# Fitting a minibinder to a YtkA-like domain

A group of beta strands and their adjoining loops forms the surface that this binder covers, a patch that mixes hydrophobic, polar and charged side chains. It belongs to the target, a YtkA-like domain-containing protein from Chloroflexota.

Target sequence, possibly a single domain of the protein: MTMDLFFPEDLTPRAAPEETRITELHAEPHPDRSRVRVNMEITPFQTRPYVDITLTDADGNEIATTSFVEPMTWKLEFTLHIRGKADPAGAYRLEARLYYPEGPAAEPVSYEFEIPKAE

Starting minibinder, 65 residues: GKYEPIFIFYDKDGNEIEDYDDSGIDYEAIKNLKSNLYEDKNGKKYEVIPIRGKDYIYYDIKPLQ

Predicted complex (target, then binder):
Amino acid sequence: MTMDLFFPEDLTPRAAPEETRITELHAEPHPDRSRVRVNMEITPFQTRPYVDITLTDADGNEIATTSFVEPMTWKLEFTLHIRGKADPAGAYRLEARLYYPEGPAAEPVSYEFEIPKAE
Amino acid sequence: GKYEPIFIFYDKDGNEIEDYDDSGIDYEAIKNLKSNLYEDKNGKKYEVIPIRGKDYIYYDIKPLQ
């Protein structure tokens, strides 16, 4: 029998799949201009969702994608890498889609940012 | 796919670890993960995040201890 883990700080009500949303999405470009640190928060959930993430540049080219399959936590931090561009400067769009297979899907959430030109 | 995967180890602060001791790691198992949790041959746990681009795939691997 697996004991349920209970932490005093973890009394947050949990949402059903129909009410689970991405509540925070933002990105911080690394000073080396080739990486982007992403922070994503999800409604504390009863059921672990799926999240598909896509990074596109200003021309609509897909730069990077990743997926979370039933993540264990609702606060996620990860790094996306920008490769295949001689000059990474420009505007980017990060889009995240939270859903349940054969279940509800939330409205996609996006975050736009810029990578500055090299000095 | 035609691209060679790249495996990058990170510490808890998000810094790359260049010479991580990967002796317990089964990289074929990582490539076939159905989730973001990997347990190596020694029972050590990792968060694994596959990141795909046009001609590459990175596996960002963070020890959970």

All structures and binding outcomes here come from computation, not measurement. Each variant makes substitutions in the incumbent, the best binder so far. The starting design has no reliably predicted position on the target.

## 1. p.Lys34Ile, p.Pro50Glu and p.Arg52Val

Binder Lys34 lies in a loop, and Pro50 and Arg52 in strand 3, with no contacts yet assignable. For predicted binding, the combination is neutral, and the starting design stays.

In the variant, Ile34 grazes target Val69, Glu50 has a backbone hydrogen bond to target Thr66, and Val52 pairs backbone to backbone with target Thr65. These contacts bring no evident gain.

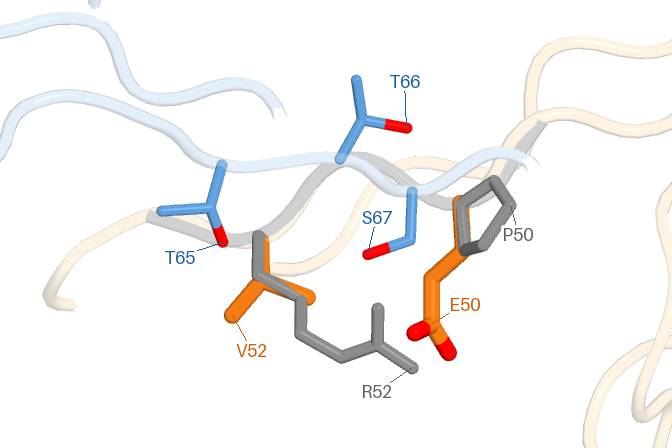
Substitutions p.Arg52Val and p.Pro50Glu beside target Thr65, Thr66 and Ser67, with old side chains gray, new ones orange and target residues blue. Only one of the repeated predictions is pictured each time, with dashes for its possible hydrogen bonds; the discussion ignores those that don't recur across predictions.

## 2. p.Ile49Leu, p.Ile51Val and p.Tyr58Phe

These conservative substitutions alter Ile49 and Ile51 in binder strand 3 and Tyr58 in strand 4, none with known partners. The computed verdict is beneficial, and the variant becomes the incumbent.

Leu49 nestles against target Thr66, Phe68 and Phe78, Val51 against target Leu80, and Phe58 against target His81 and Arg83. Reshaping two aliphatic side chains and removing a hydroxyl may improve the nonpolar fit, though no single substitution can take the credit.

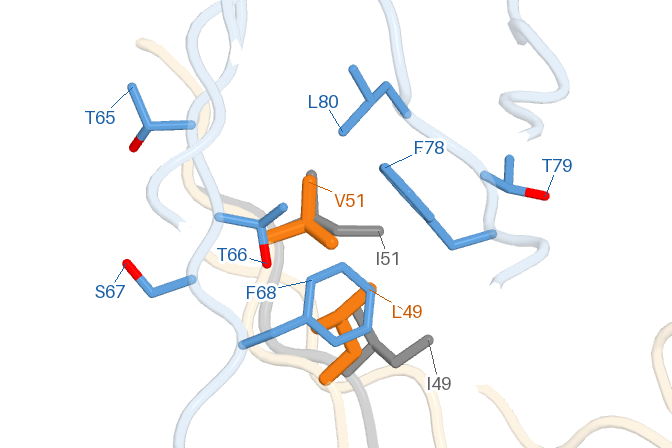
Substitutions p.Ile51Val and p.Ile49Leu near target Thr66, Phe68, Phe78 and Leu80.

## 3. p.Leu49Phe, p.Tyr56Ile and p.Phe58Asn

Binder Leu49 sits against target Thr66, Phe68 and Phe78. In strand 4, Tyr56 and Phe58 both lean on target Arg83, and Phe58 also meets target His81. The trio is likely a major setback.

The binder can no longer be placed with confidence. Phenylalanine may be too bulky at 49, while the other substitutions remove rings that can lie along an arginine side chain.

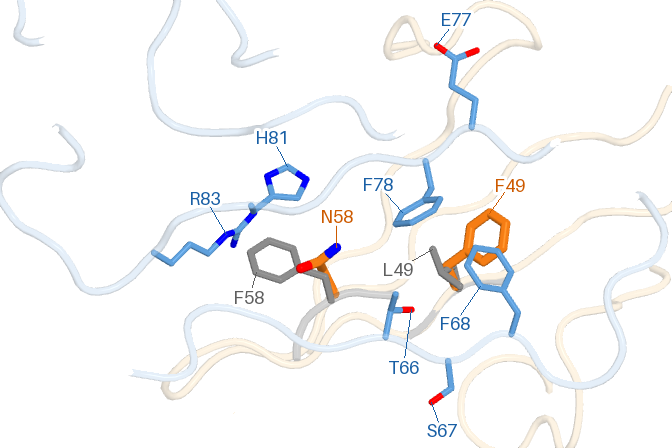
Substitutions p.Leu49Phe and p.Phe58Asn with target Phe68, Phe78, His81 and Arg83.

## 4. p.Asp60Arg

Asp60, in binder strand 4, hydrogen-bonds to target His81. In the prediction, the p.Asp60Arg variant looks like a much worse binder than the incumbent.

No dependable arrangement emerges, and here one substitution is responsible. A long, positive side chain probably suits the neighborhood of target His81 and Arg83 far less than a short, negative one.

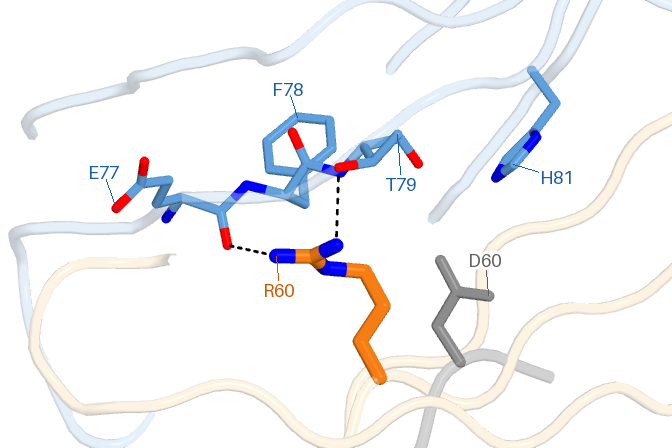
Substitution p.Asp60Arg near target Glu77, Thr79 and His81.

## 5. p.Asn36Ser and p.Tyr56His

Binder loop residue Asn36 hydrogen-bonds to the target backbone at Ser67 and Val69, while binder Tyr56 rests on target Arg83. In this variant, modelled recognition of the target is poorer than in the incumbent.

Its placement is uncertain. Serine may be too short to bridge the same backbone groups, and histidine offers less packing surface than tyrosine; either could account for the decline.

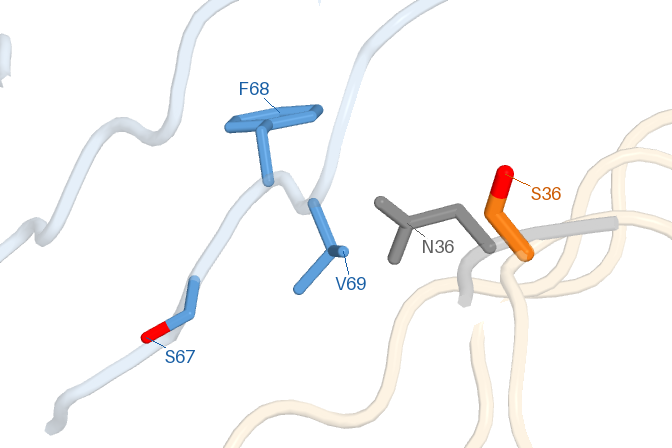
Substitution p.Asn36Ser beside target Ser67, Phe68 and Val69.

## 6. p.Ser35Gly

Ser35, in the same binder loop, only brushes target Val69. Under p.Ser35Gly, predicted binding is essentially unaffected, so the incumbent keeps serine.

Glycine makes the same glancing contact, suggesting that the serine hydroxyl contributes little.

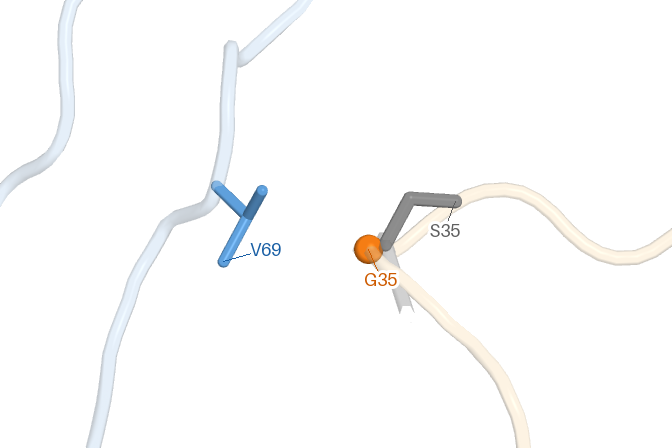
Substitution p.Ser35Gly next to target Val69.

## 7. p.Tyr10Leu, p.Val51Ser and p.Asp60Glu

Tyr10, in binder strand 1, just reaches target His81, the hydrogen-bond partner of binder Asp60. Binder Val51 lies against target Leu80. For predicted binding, these substitutions are detrimental.

The new contacts cannot be read reliably. Serine puts a hydroxyl where a hydrophobic contact was, and glutamate keeps the charge but extends it by one carbon. Either could hurt, as could losing the tyrosine ring.

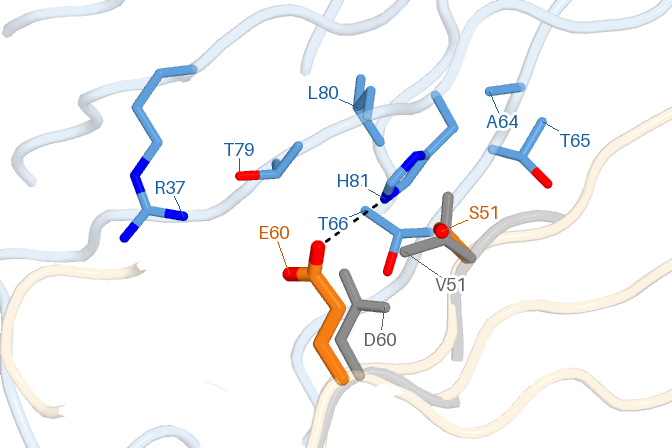
Substitutions p.Val51Ser and p.Asp60Glu with target Ala64, Leu80 and His81.

## 8. p.Lys54Arg and p.Phe58Lys

Binder loop residue Lys54 skims target Ile63, and binder Phe58 presses against target His81 and Arg83. The computed verdict on this pair is strongly detrimental.

The variant finds no convincing position. Lysine to arginine is a mild change at a marginal contact, so suspicion falls on position 58, where a positive charge replaces a ring beside the target's arginine. The two effects are not separated, however.

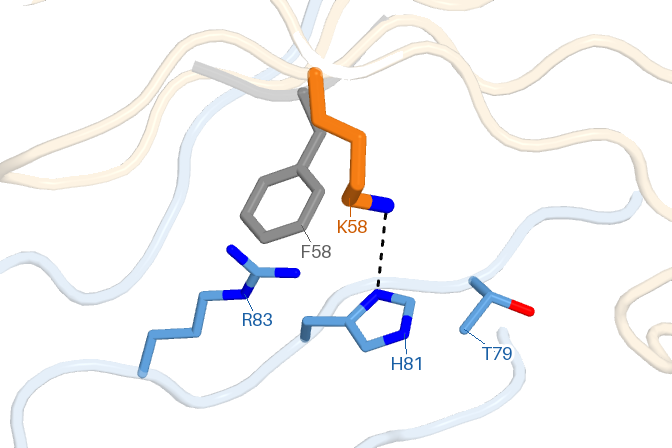
Substitution p.Phe58Lys near target Thr79, His81 and Arg83.

## 9. p.Leu49His, p.Arg52Thr and p.Lys62Leu

Binder Leu49 contacts target Thr66, Phe68 and Phe78, and binder Arg52 pairs its backbone with that of target Thr65. Lys62, in binder strand 4, hardly reaches target Glu77. Together, the substitutions are likely a setback.

The modelled complex becomes uncertain. Polar histidine may fit poorly against the two target phenylalanines. Threonine could in principle retain the backbone bond at 52, but neither accompanying substitution can be ruled out.

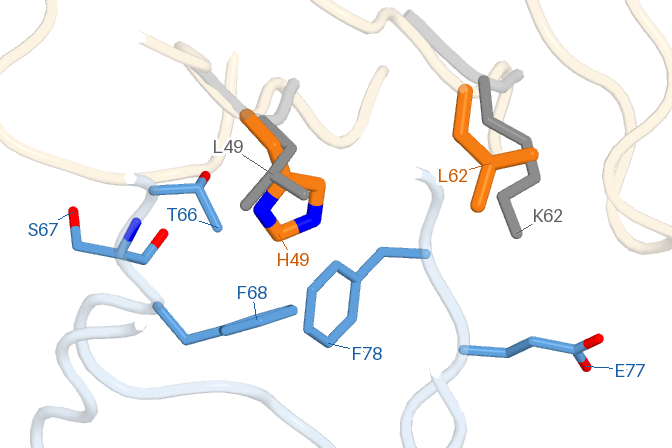
Substitutions p.Leu49His and p.Lys62Leu with target Phe68, Glu77 and Phe78.

## 10. p.Val51Pro

Binder Val51 touches target Leu80 from within strand 3. The p.Val51Pro variant is predicted to be a far worse binder than the incumbent.

No trustworthy pose remains. Proline lacks a backbone NH and restricts the chain's geometry, so it probably distorts the strand right beside the bond between binder Arg52 and target Thr65.

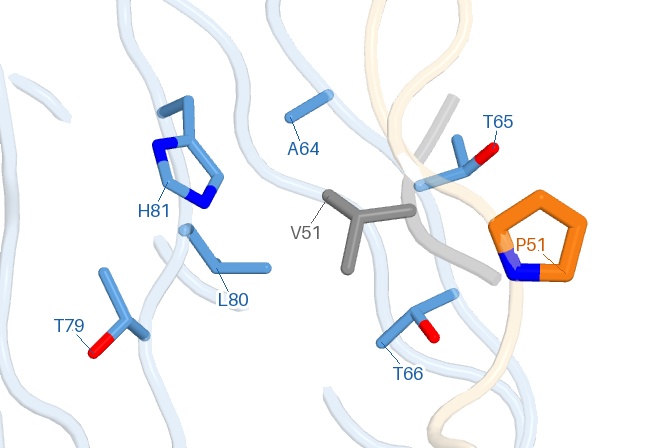
Substitution p.Val51Pro, overlaid on the incumbent's pose, near target Ala64, Thr65, Thr66 and Leu80.

## 11. p.Leu49Arg, p.Phe58Arg and p.Asp60Asn

Binder Leu49 meets the target patch around Phe68 and Phe78, while binder Phe58 and Asp60 work near target His81 and Arg83. With these substitutions, computed recognition is far poorer than in the incumbent.

The binder's position is unresolved. Two hydrophobic side chains become positive and a negative charge disappears, plausibly spoiling the packing and repelling target Arg83.

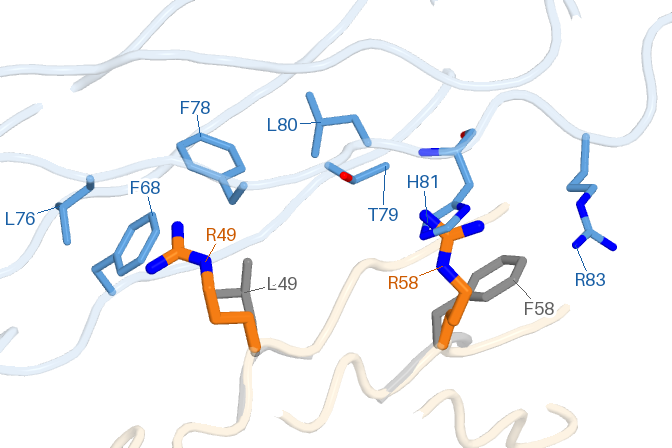
Substitutions p.Leu49Arg and p.Phe58Arg, overlaid on the incumbent's pose, with target Phe68, Phe78, His81 and Arg83.

## 12. p.Gly53Phe

Gly53, in binder strand 3, makes only faint contact with target Ile63 and Ala64. Under p.Gly53Phe, predicted binding is much better, and this variant becomes the incumbent.

The new ring settles against target Ile63, Arg83 and Gly84, apparently filling space that glycine leaves empty. The binder also shifts. Its Tyr10 now rests on target His81 and hydrogen-bonds to target Arg83, and its Asp13 gains a backbone hydrogen bond to target Arg35.

In exchange, binder Asn36 loses its hydrogen bonds to target Ser67 and Val69, and binder Val51 leaves target Leu80. The benefit may therefore reflect the new seating as well as the ring itself.

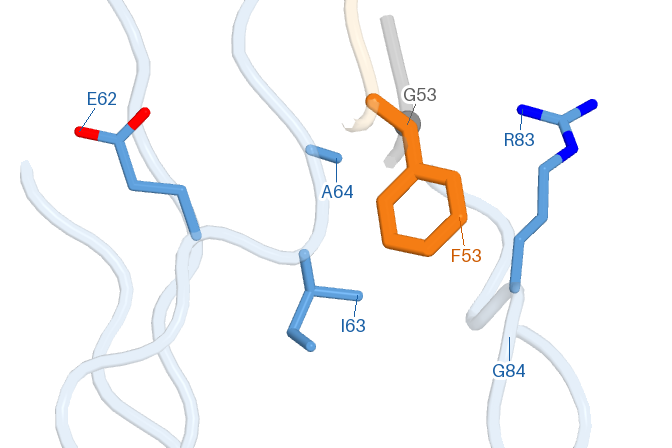
Substitution p.Gly53Phe among target Ile63, Ala64, Arg83 and Gly84.

## 13. p.Asn36Asp, p.Arg52Met and p.Asp60Asn

In the shifted binder, Asn36 lies against target Phe68. Arg52 forms a salt bridge with target Glu62 alongside its backbone bond to target Thr65, and Asp60 forms one with target Arg83. For modelled binding, the combination is severely detrimental.

There is no reliable placement. Neutral methionine and asparagine cannot maintain those salt bridges, and aspartate brings a charge up to a hydrophobic ring. Any of these could contribute.

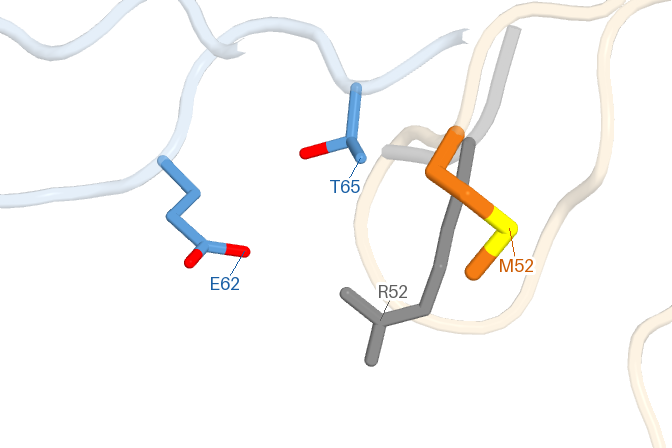
Substitution p.Arg52Met, overlaid on the incumbent's pose, beside target Glu62 and Thr65.

## 14. p.Gly14Ser and p.Lys41Ser

Both positions lie in binder loops. Gly14 has a backbone hydrogen bond to target Arg35, whereas Lys41 has no consistent partner on the target. The computed verdict is beneficial, and both substitutions pass into the new incumbent.

Ser14 keeps the backbone bond and adds packing and a hydrogen bond with target Thr79. Ser41 still makes no lasting contact. The small hydroxyl side chain at 14 is the likelier explanation, although it is not tested alone.

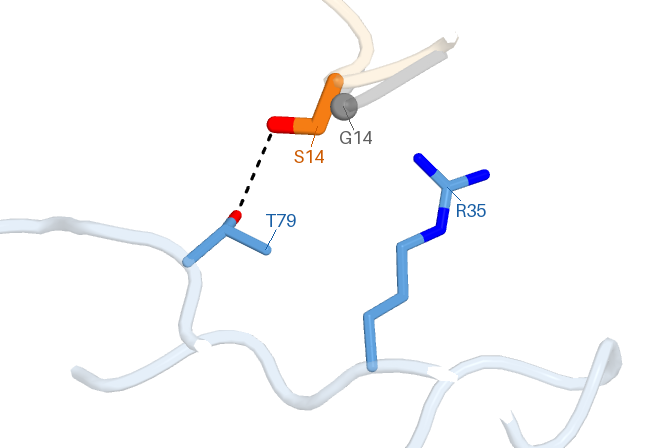
Substitution p.Gly14Ser with target Arg35 and Thr79.

## 15. p.Pro50Gln

Pro50, in binder strand 3, makes a backbone hydrogen bond to target Thr66. For predicted binding, p.Pro50Gln is likely a wash, and proline stays.

Glutamine preserves the bond, which glutamate also makes in variant 1. This position seems to work through its main chain, leaving some freedom in the side chain.

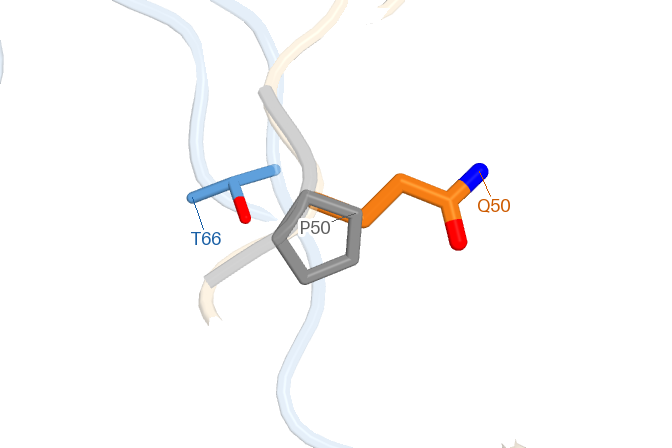
Substitution p.Pro50Gln beside target Thr66.

## 16. p.Val51Tyr and p.Phe58Ser

Binder Val51 now sits against target Ala64, and binder Phe58 against target Arg83. In the model, this variant looks like a much worse binder than the incumbent.

It has no clear position on the target. Tyrosine may crowd a space that fits valine, while serine gives up the ring at 58.

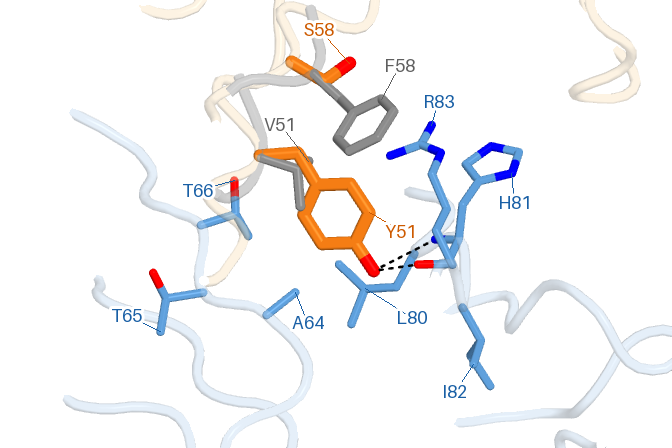
Substitutions p.Val51Tyr and p.Phe58Ser near target Ala64, Leu80, His81 and Arg83.

## The resulting design

The best design overall is variant 14, carrying p.Gly14Ser, p.Lys41Ser, p.Ile49Leu, p.Ile51Val, p.Gly53Phe and p.Tyr58Phe. It is predicted to bind far better than the starting design, with a confidently modelled interface.

Final sequence: GKYEPIFIFYDKDSNEIEDYDDSGIDYEAIKNLKSNLYEDSNGKKYEVLPVRFKDYIFYDIKPLQ

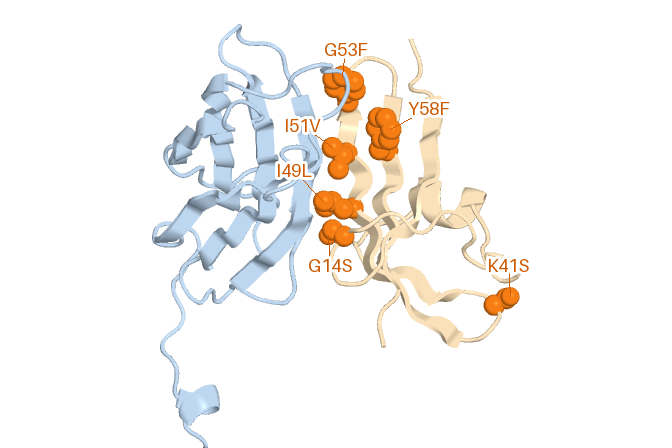
The whole final complex, with the target pale blue, the binder pale orange and side chains that differ from the start as orange spheres.

## What this target wants from a binder

The predictions favor a binder strand that hydrogen-bonds to target Thr65 and Thr66 through the backbone at positions 52 and 50, flanked by hydrophobic side chains. Leucine suits 49, against target Phe68 and Phe78, and compact valine suits 51. Phenylalanine at 53, reaching target Ile63, Arg83 and Gly84, gives the clearest gain from a single substitution.

Around target Arg83, the favored binder offers phenylalanine at 58, aspartate at 60 for a salt bridge, and a hydrogen-bonding tyrosine at 10. Its loop of Asp13, Ser14 and Asn15 hydrogen-bonds to target Arg35, with the serine also engaging target Thr79, while its Asn36 rests on target Phe68. Binder positions 35 and 50 tolerate the substitutions tried.

The clearest things to avoid in the binder are proline at 51 and arginine at 60. The predictions also disfavor aromatic or charged residues at 49, serine or tyrosine at 51, and polar or positive replacements for the ring at 58, though that evidence comes only from combined substitutions.